A protein surface that mixes acidic and basic side chains with exposed backbone and small nonpolar patches poses a problem of compensation: a binder must replace the water it strips from polar groups while finding something hydrophobic to cover. Here such a surface belonged to an HTH arsR-type domain-containing protein, and the binder was a nanobody, numbered sequentially along its chain. All structures and binding outcomes were computed, and none was tested by experiment.

Target sequence: MKTPTMPMASELNLTTVCNALGDPVRMKIAHCLASSGEKNCSAFEVDHISKSTLSHHIKILREAGLIRPRIEGKQHFYSLRKEDLNSRFPGLVELILNTTEEYVH

Starting nanobody: QVQLVESGGGLVQAGGSLRLSCAASGFTSSITSYYWYRQAPGKEREWVAAIIVKGGIIRYADSVKGRFTISRDNAKNTVYLQMNSLKPEDTAVYYCNVVAPSSDPDGGDYWGQGTQVTVSA

Predicted complex (target, then binder):
């Protein structure tokens, strides 16, 4: 089974990161991960979307370099790459933390 | 090896205060950020406060703004959470989260074992 692809820290691009966050579902996922620290994929509070749609959003976030997987058996856990994001884009994670549904449609 | 030592938890009456500490040792690099999270019984873990060293960025969850203050002692690699005007809903295990750049040998996203805070009515 292949390890999911994600960019190296030196490859992080702010435009790509912002584009990945420019979706209500992906912003909610990012907020959920920032707020909890780490979550299993099935635990996301994103109502009314299919598993394949969720998997698509996770892929975009991972390939943009926002999240990392931790694979434990057949379960996939995700967390924000805070060590890289805080280093390259200080304040970004905190902006995500302070995001409320009022600001995301 | 990296170690986090949390302290300052305990039992306090509503309206009281506690000060949590988290001392980080074993880092060969500069810590970039400190976070406090908490987890109440039967609830998901939730973020409480953050301090990002570069830029002096400090942020709080809405539920604790004006009551809690995060601070740090750079010389000691220690983060504090001063908790004032405590309410029963602040009862939780409080976790320290310490982050250093992945480019460093000891870089990463580290979590403490937690310290219990109990606020009685």
């Amino acid at each position: 089974m292949k390890t999911p692809t994600m960019p190296m820290a030196s490859e992080l691009n702010l435009t790509t990161v912002c584009n990945a966050l420019g979706d209500p579902v992906r912003m909610k996922i990012a907020h959920c991960l920032a707020s909890s620290g780490e979550k299993n994929c099935s635990a996301f509070e994103v109502d009314h979307i299919s598993k394949s749609t969720l998997s698509h959003h996770i892929k975009i976030l991972r390939e943009a370099g926002l999240i990392r997987p931790r694979i434990e058996g057949k379960q996939h856990f995700y967390s924000l790459r805070k060590e890289d994001l805080n280093s390259r884009f200080p304040g970004l994670v905190e902006l995500i933390l302070n995001t409320t549904e009022e600001y995301v449609h | 090896q990296v170690q986090l030592v949390e302290s300052g938890g305990g039992l306090v009456q509503a309206g009281g205060s506690l000060r949590l500490s988290c001392a980080a040792s074993g880092f060969t690099s500069s810590i970039t950020s400190y976070y406090w999270y908490r987890q109440a019984p039967g609830k998901e873990r939730e973020w409480v406060a953050a301090i990002i060293v570069k830029g002096g960025i400090i942020r709080y969850a809405d539920s604790v703004k004006g009551r809690f203050t995060i601070s740090r002692d750079n010389a000691k690699n220690t983060v504090y959470l001063q908790m004032n005007s405590l309410k029963p809903e602040d009862t939780a295990v409080y976790y320290c989260n310490v982050v250093a750049p992945s480019s460093d040998p000891d870089g990463g996203d580290y979590w403490g074992q937690g310290t219990q805070v109990t606020v009685s009515a």

In the starting model, the nanobody's framework lay against target Ala34 to Lys39, while its three binding loops (CDRs) met the region from target Lys82 to Glu94. Each variant was made from the best design so far, called the baseline, and compared with it.

## Ser102 to Leu

Ser102 to Leu was examined, and the prediction was much weaker binding. This CDR3 serine had hydrogen-bonded to target Asp84, and the variant could not be placed reliably on the target. A larger side chain may have been hard to accommodate there.

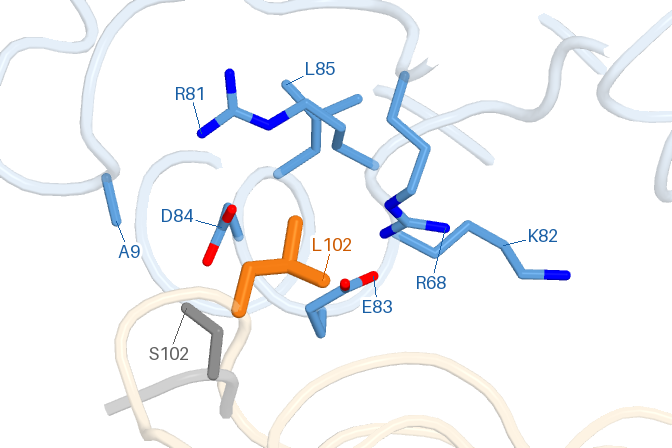
Ser102 to Leu, laid onto the baseline pose near target Glu83 and Asp84, with the old side chain gray, the new one orange and target residues blue. In every panel, a dashed line is a polar contact in that particular model; the text counts only contacts that most of the models share.

## Ile57 to Arg, Pro101 to Lys

The substitutions Ile57 to Arg and Pro101 to Lys greatly reduced predicted affinity. In CDR2, position 57 exchanged packing against target Pro90 for a salt bridge to target Glu94, which also paired with binder Arg59 but lost its hydrogen bond from binder Tyr35. Lys101 in CDR3 found no lasting partner. The new ion pairs apparently did not repay what was displaced.

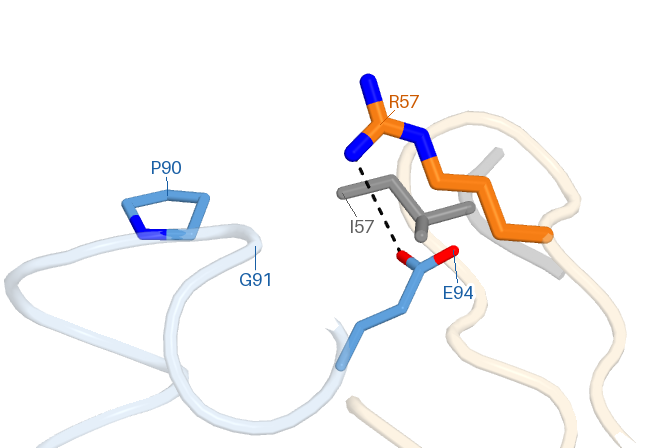
Ile57 to Arg beside target Pro90, Gly91 and Glu94.

## Ser29 to Gly, Asp104 to Glu

The variant combining Ser29 to Gly and Asp104 to Glu gave a predicted affinity loss. Neither position, in CDR1 and CDR3 respectively, touched the target steadily before or after, so local contacts offered no explanation. Elsewhere, binder Ile57 left target Pro90 and binder Ser102 released target Asp84.

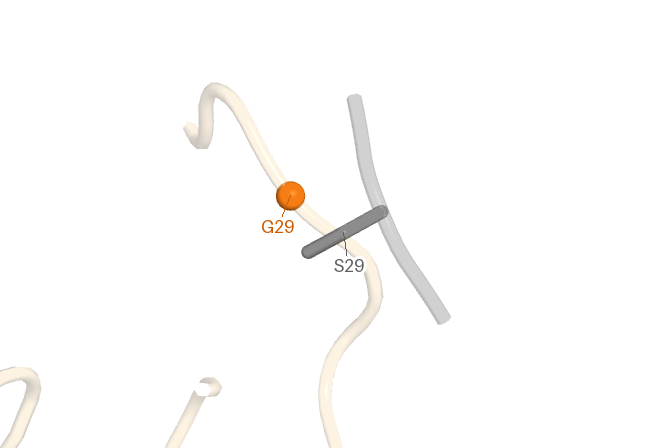
Ser29 to Gly, with no target residue near enough to draw.

## Pro101 to Leu

The reading for Pro101 to Leu was a large expected loss of affinity. The proline had only grazed target Glu83 and Ser87, yet no dependable complex emerged with leucine. Its ring may have served chiefly to shape CDR3.

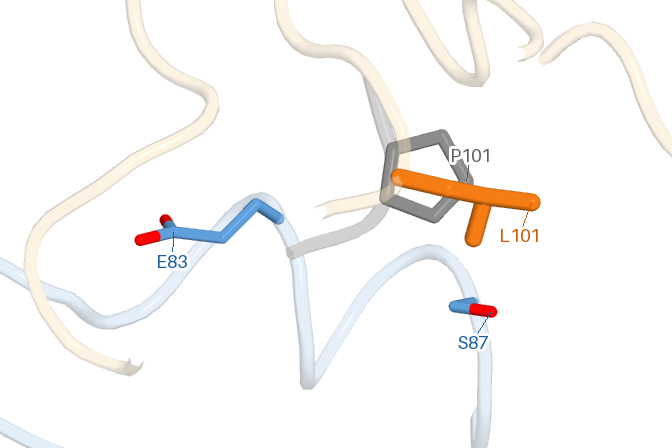
Pro101 to Leu, laid onto the baseline pose near target Glu83 and Ser87.

## Tyr35 to Lys

Should Tyr35 be changed to Lys, the prediction ran, recognition would deteriorate sharply. This CDR1 tyrosine had rested against target Lys82 and Glu94 and hydrogen-bonded to target Asn86 and Glu94. The variant had no trustworthy binding geometry, suggesting that a charge complementary to the glutamate could not replace a rigid ring and its hydroxyl.

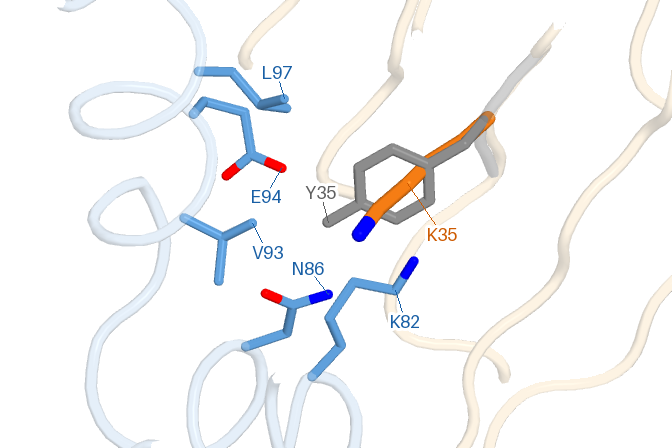
Tyr35 to Lys, laid onto the baseline pose among target Lys82, Asn86 and Glu94.

## Val99 to Tyr

For the Val99 to Tyr variant, modelled binding deteriorated severely. The CDR3 valine had nestled against target Lys82 and Glu83, whereas tyrosine left the complex uncertain. The long aromatic side chain probably exceeded the available space.

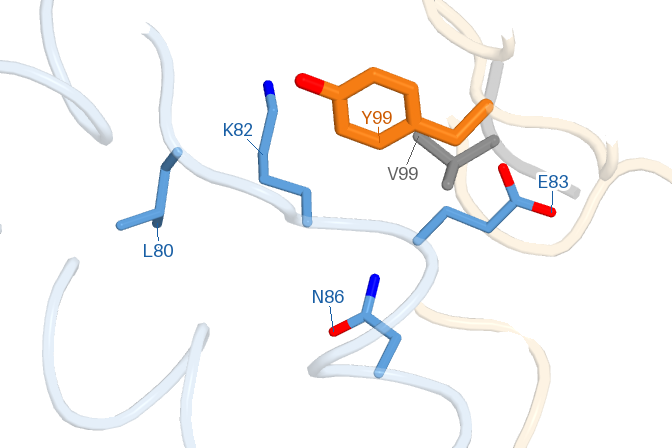
Val99 to Tyr beside target Lys82, Glu83 and Asn86.

## Asp109 to Trp

When Asp109 to Trp was examined, predicted binding fell steeply. The CDR3 aspartate had formed a salt bridge with target Lys82, despite lying near the like-charged target Glu83. Tryptophan lay against target Ser79, Leu80 and Lys82, but added surface seemed a poor exchange for the lysine's counter-charge.

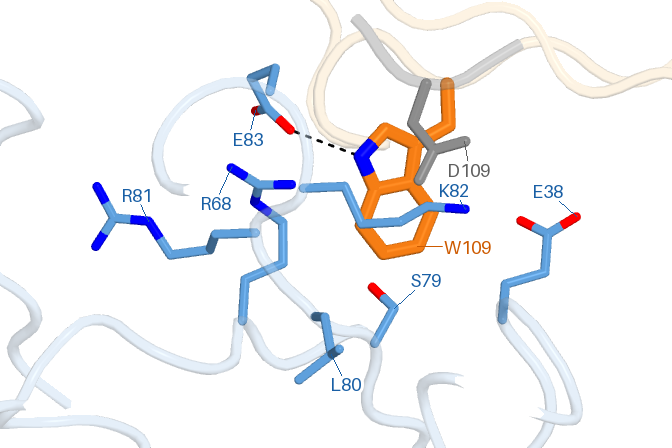
Asp109 to Trp beside target Ser79, Leu80 and Lys82.

## Ile57 to Ser, Ser102 to Asn

The substitutions Ile57 to Ser and Ser102 to Asn strongly reduced computed affinity. The original residues had engaged target Pro90 and Asp84, respectively, and the variant could not be positioned with confidence. Lost nonpolar surface at 57, added bulk at 102, or both could have been responsible.

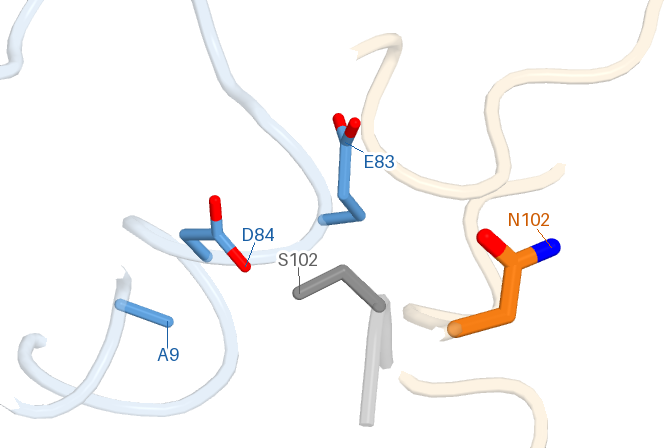
Ser102 to Asn, laid onto the baseline pose near target Glu83 and Asp84.

## Asp106 to Gly, Asp109 to Glu

The variant combining Asp106 to Gly and Asp109 to Glu gave a predicted affinity gain. Glu109 kept the salt bridge to target Lys82 and also packed against it, plausibly through its extra methylene. Position 106, previously a CDR3 residue without a steady partner, now brushed target Arg68. Binder Ala50 and Ile52 gained packing, although binder Tyr37 and Trp111 lost some and Ser102 lost its hydrogen bond. Neither substitution could be credited alone, and both entered the baseline.

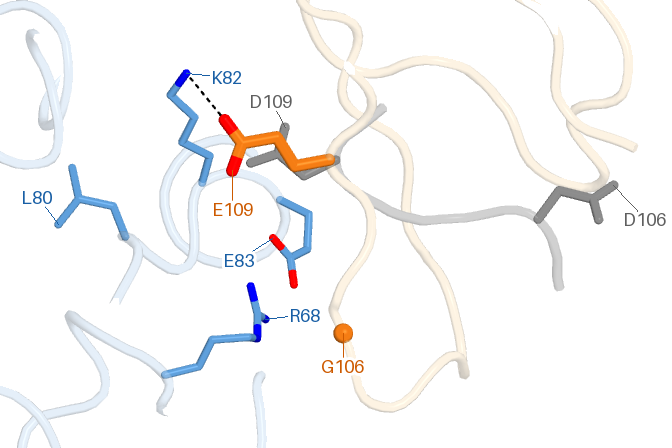
Asp109 to Glu and Asp106 to Gly with target Arg68, Lys82 and Glu83.

## Tyr35 to Arg

The assessment of Tyr35 to Arg was a large predicted loss of affinity. No credible complex replaced the one in which tyrosine had linked target Lys82, Asn86 and Glu94. As with lysine, a flexible cation probably fitted poorly so near the target's own positive charge.

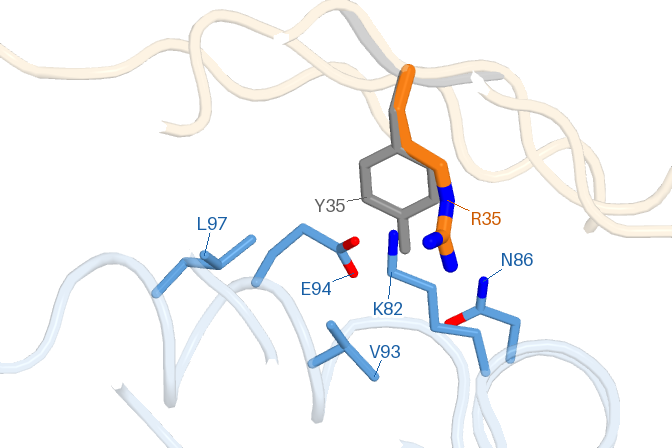
Tyr35 to Arg, laid onto the baseline pose among target Lys82, Asn86 and Glu94.

## Ser33 to Arg, Asn97 to Thr

Were Ser33 to Arg and Asn97 to Thr made together, recognition was expected to deteriorate greatly. Ser33 in CDR1 had hydrogen-bonded to target Asn86, and Asn97 in CDR3 to target Lys82. The variant's placement was unreliable; arginine may have been too large, or threonine too short.

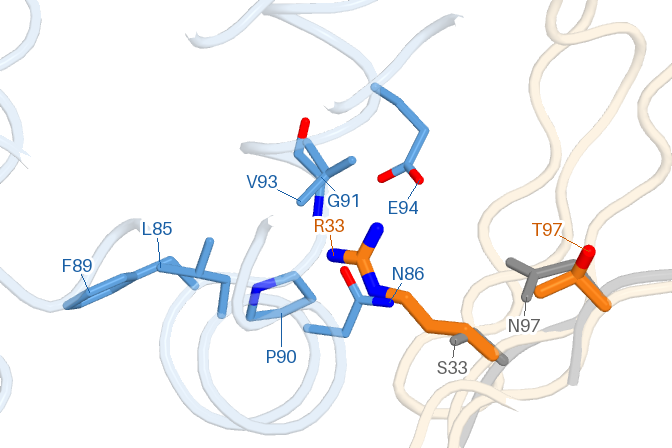
Ser33 to Arg and Asn97 to Thr, laid onto the baseline pose near target Asn86, Pro90 and Glu94.

## Ile57 to Thr, Pro101 to Ala

For the variant with Ile57 to Thr and Pro101 to Ala, predicted binding became far weaker. The smaller, more polar threonine lost touch with target Pro90, while alanine skimmed target Glu83 as proline had. Binder Tyr35 also lost its hold on target Glu94, so either substitution may have shifted the wider interface.

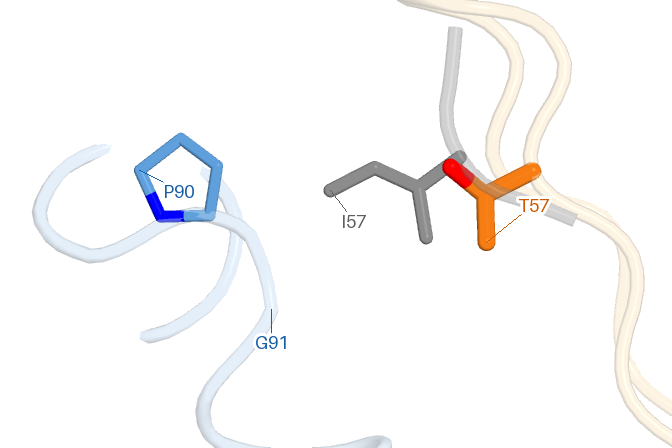
Ile57 to Thr beside target Pro90 and Gly91.

## Ala100 to Pro, Glu109 to Leu

Ala100 to Pro was examined with Glu109 to Leu, and the prediction was weaker binding. Position 100 in CDR3 stayed in marginal contact with target Glu83. Leucine gave up the salt bridge to target Lys82 and only grazed target Glu38, Arg70 and Ser79. This again suggested a need for an acid at 109, although the proline may have contributed.

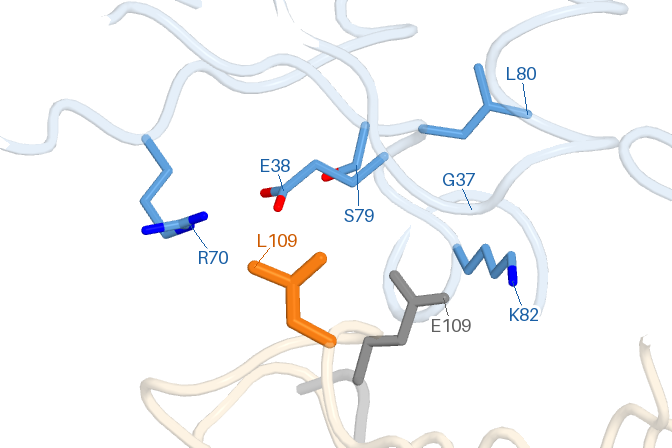
Glu109 to Leu among target Glu38, Arg70, Ser79 and Lys82.

## Lys54 to Pro

The Lys54 to Pro substitution reduced modelled affinity. In the baseline, this CDR2 lysine hydrogen-bonded to the backbone of target Ser87 and lay against target Pro90. Proline, which is short and cannot donate a hydrogen bond, made only glancing contact with target Asn86 and Pro90. Binder Tyr35, Ala50 and Ile52 also lost packing, perhaps because the loop changed shape.

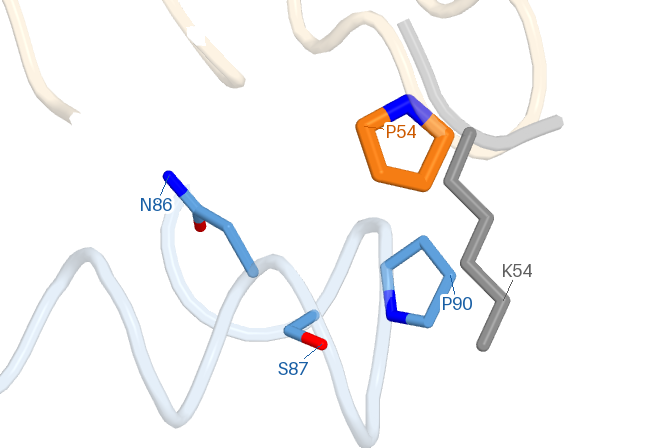
Lys54 to Pro beside target Asn86, Ser87 and Pro90.

## Val99 to Leu

The Val99 to Leu variant gave a predicted affinity gain and became the baseline. Leucine met target Lys82 and Glu83 as valine had. Elsewhere, binder Thr32 gained a hydrogen bond to target Glu83 and binder Asp104 a salt bridge to target Arg68, while binder Tyr35 and Glu109 ceased packing against the lysine. A modestly longer aliphatic chain may have reseated the loops where tyrosine could not fit.

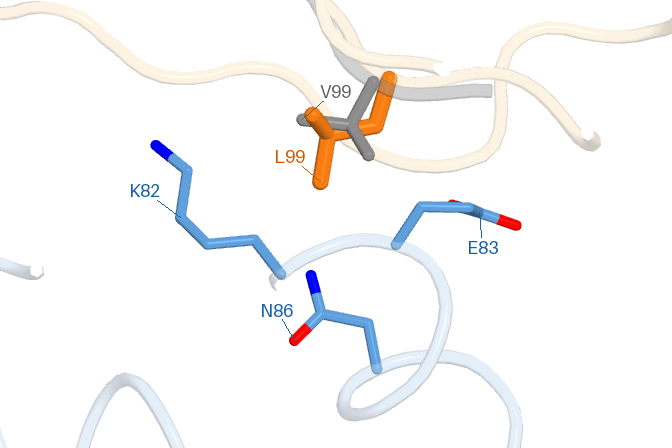
Val99 to Leu beside target Lys82, Glu83 and Asn86.

## Pro105 to Gly, Gly106 to Ser

The reading for Pro105 to Gly with Gly106 to Ser was an expected loss of affinity. In the baseline, the proline lay against target Met8, both residues made backbone hydrogen bonds to target Arg68, and the glycine also bonded to target Asp84. All these contacts vanished, along with the salt bridge from binder Asp104. Rigid proline followed by permissive glycine probably favored a turn that presented the backbone to the target.

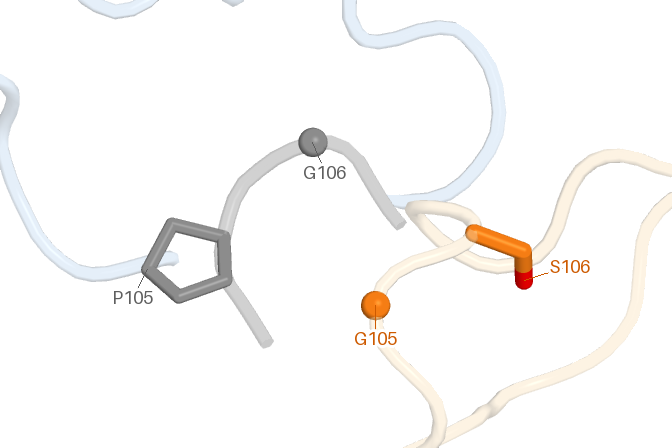
Pro105 to Gly and Gly106 to Ser, with the old binder laid onto the new pose and no target residue near enough to draw.

## Tyr35 to Ser, Asp104 to Trp

Should Tyr35 to Ser and Asp104 to Trp both be made, recognition was predicted to deteriorate severely. Serine no longer reached target Asn86 or Glu94, and tryptophan forfeited the ion pair with target Arg68 without finding another partner. Binder Ser33 and Trp47 lost hydrogen bonds too. The effects of the two substitutions could not be separated.

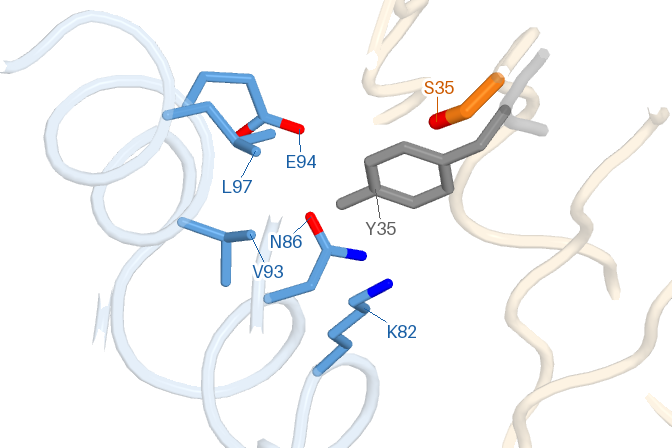
Tyr35 to Ser among target Lys82, Asn86 and Glu94.

## What the predictions favored

The best design carried Val99 to Leu, Asp106 to Gly and Asp109 to Glu. Its interface was modelled with confidence, and its predicted binding was far better than that of the starting nanobody.

Final nanobody: QVQLVESGGGLVQAGGSLRLSCAASGFTSSITSYYWYRQAPGKEREWVAAIIVKGGIIRYADSVKGRFTISRDNAKNTVYLQMNSLKPEDTAVYYCNVLAPSSDPGGGEYWGQGTQVTVSA

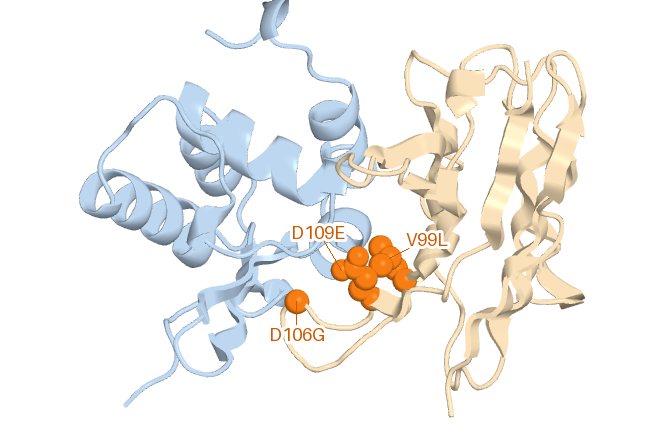
The final complex, with the target pale blue, the binder pale orange and side chains that differ from the start as orange spheres.

The predictions favored a binder that surrounded target Lys82, offering an acid at 109, a medium-sized aliphatic side chain at 99, and hydrogen bonds from Tyr37 and Asn97. Binder position 35 was best served by tyrosine, bridging target Asn86 and Glu94, with the small Ser33 alongside. Target Pro90 was covered by binder Ile57 and Lys54, while binder Asp104, Pro105 and Gly106 presented charge and backbone to target Arg68. Several of these preferences rested only on paired substitutions, and the framework contacts were never varied directly.

The predictions disfavored cations at 35, aromatic bulk at 99, hydrophobic residues at 109, larger side chains at 102 and replacement of the CDR3 prolines. The gains came from modest changes that preserved the chemistry around target Lys82.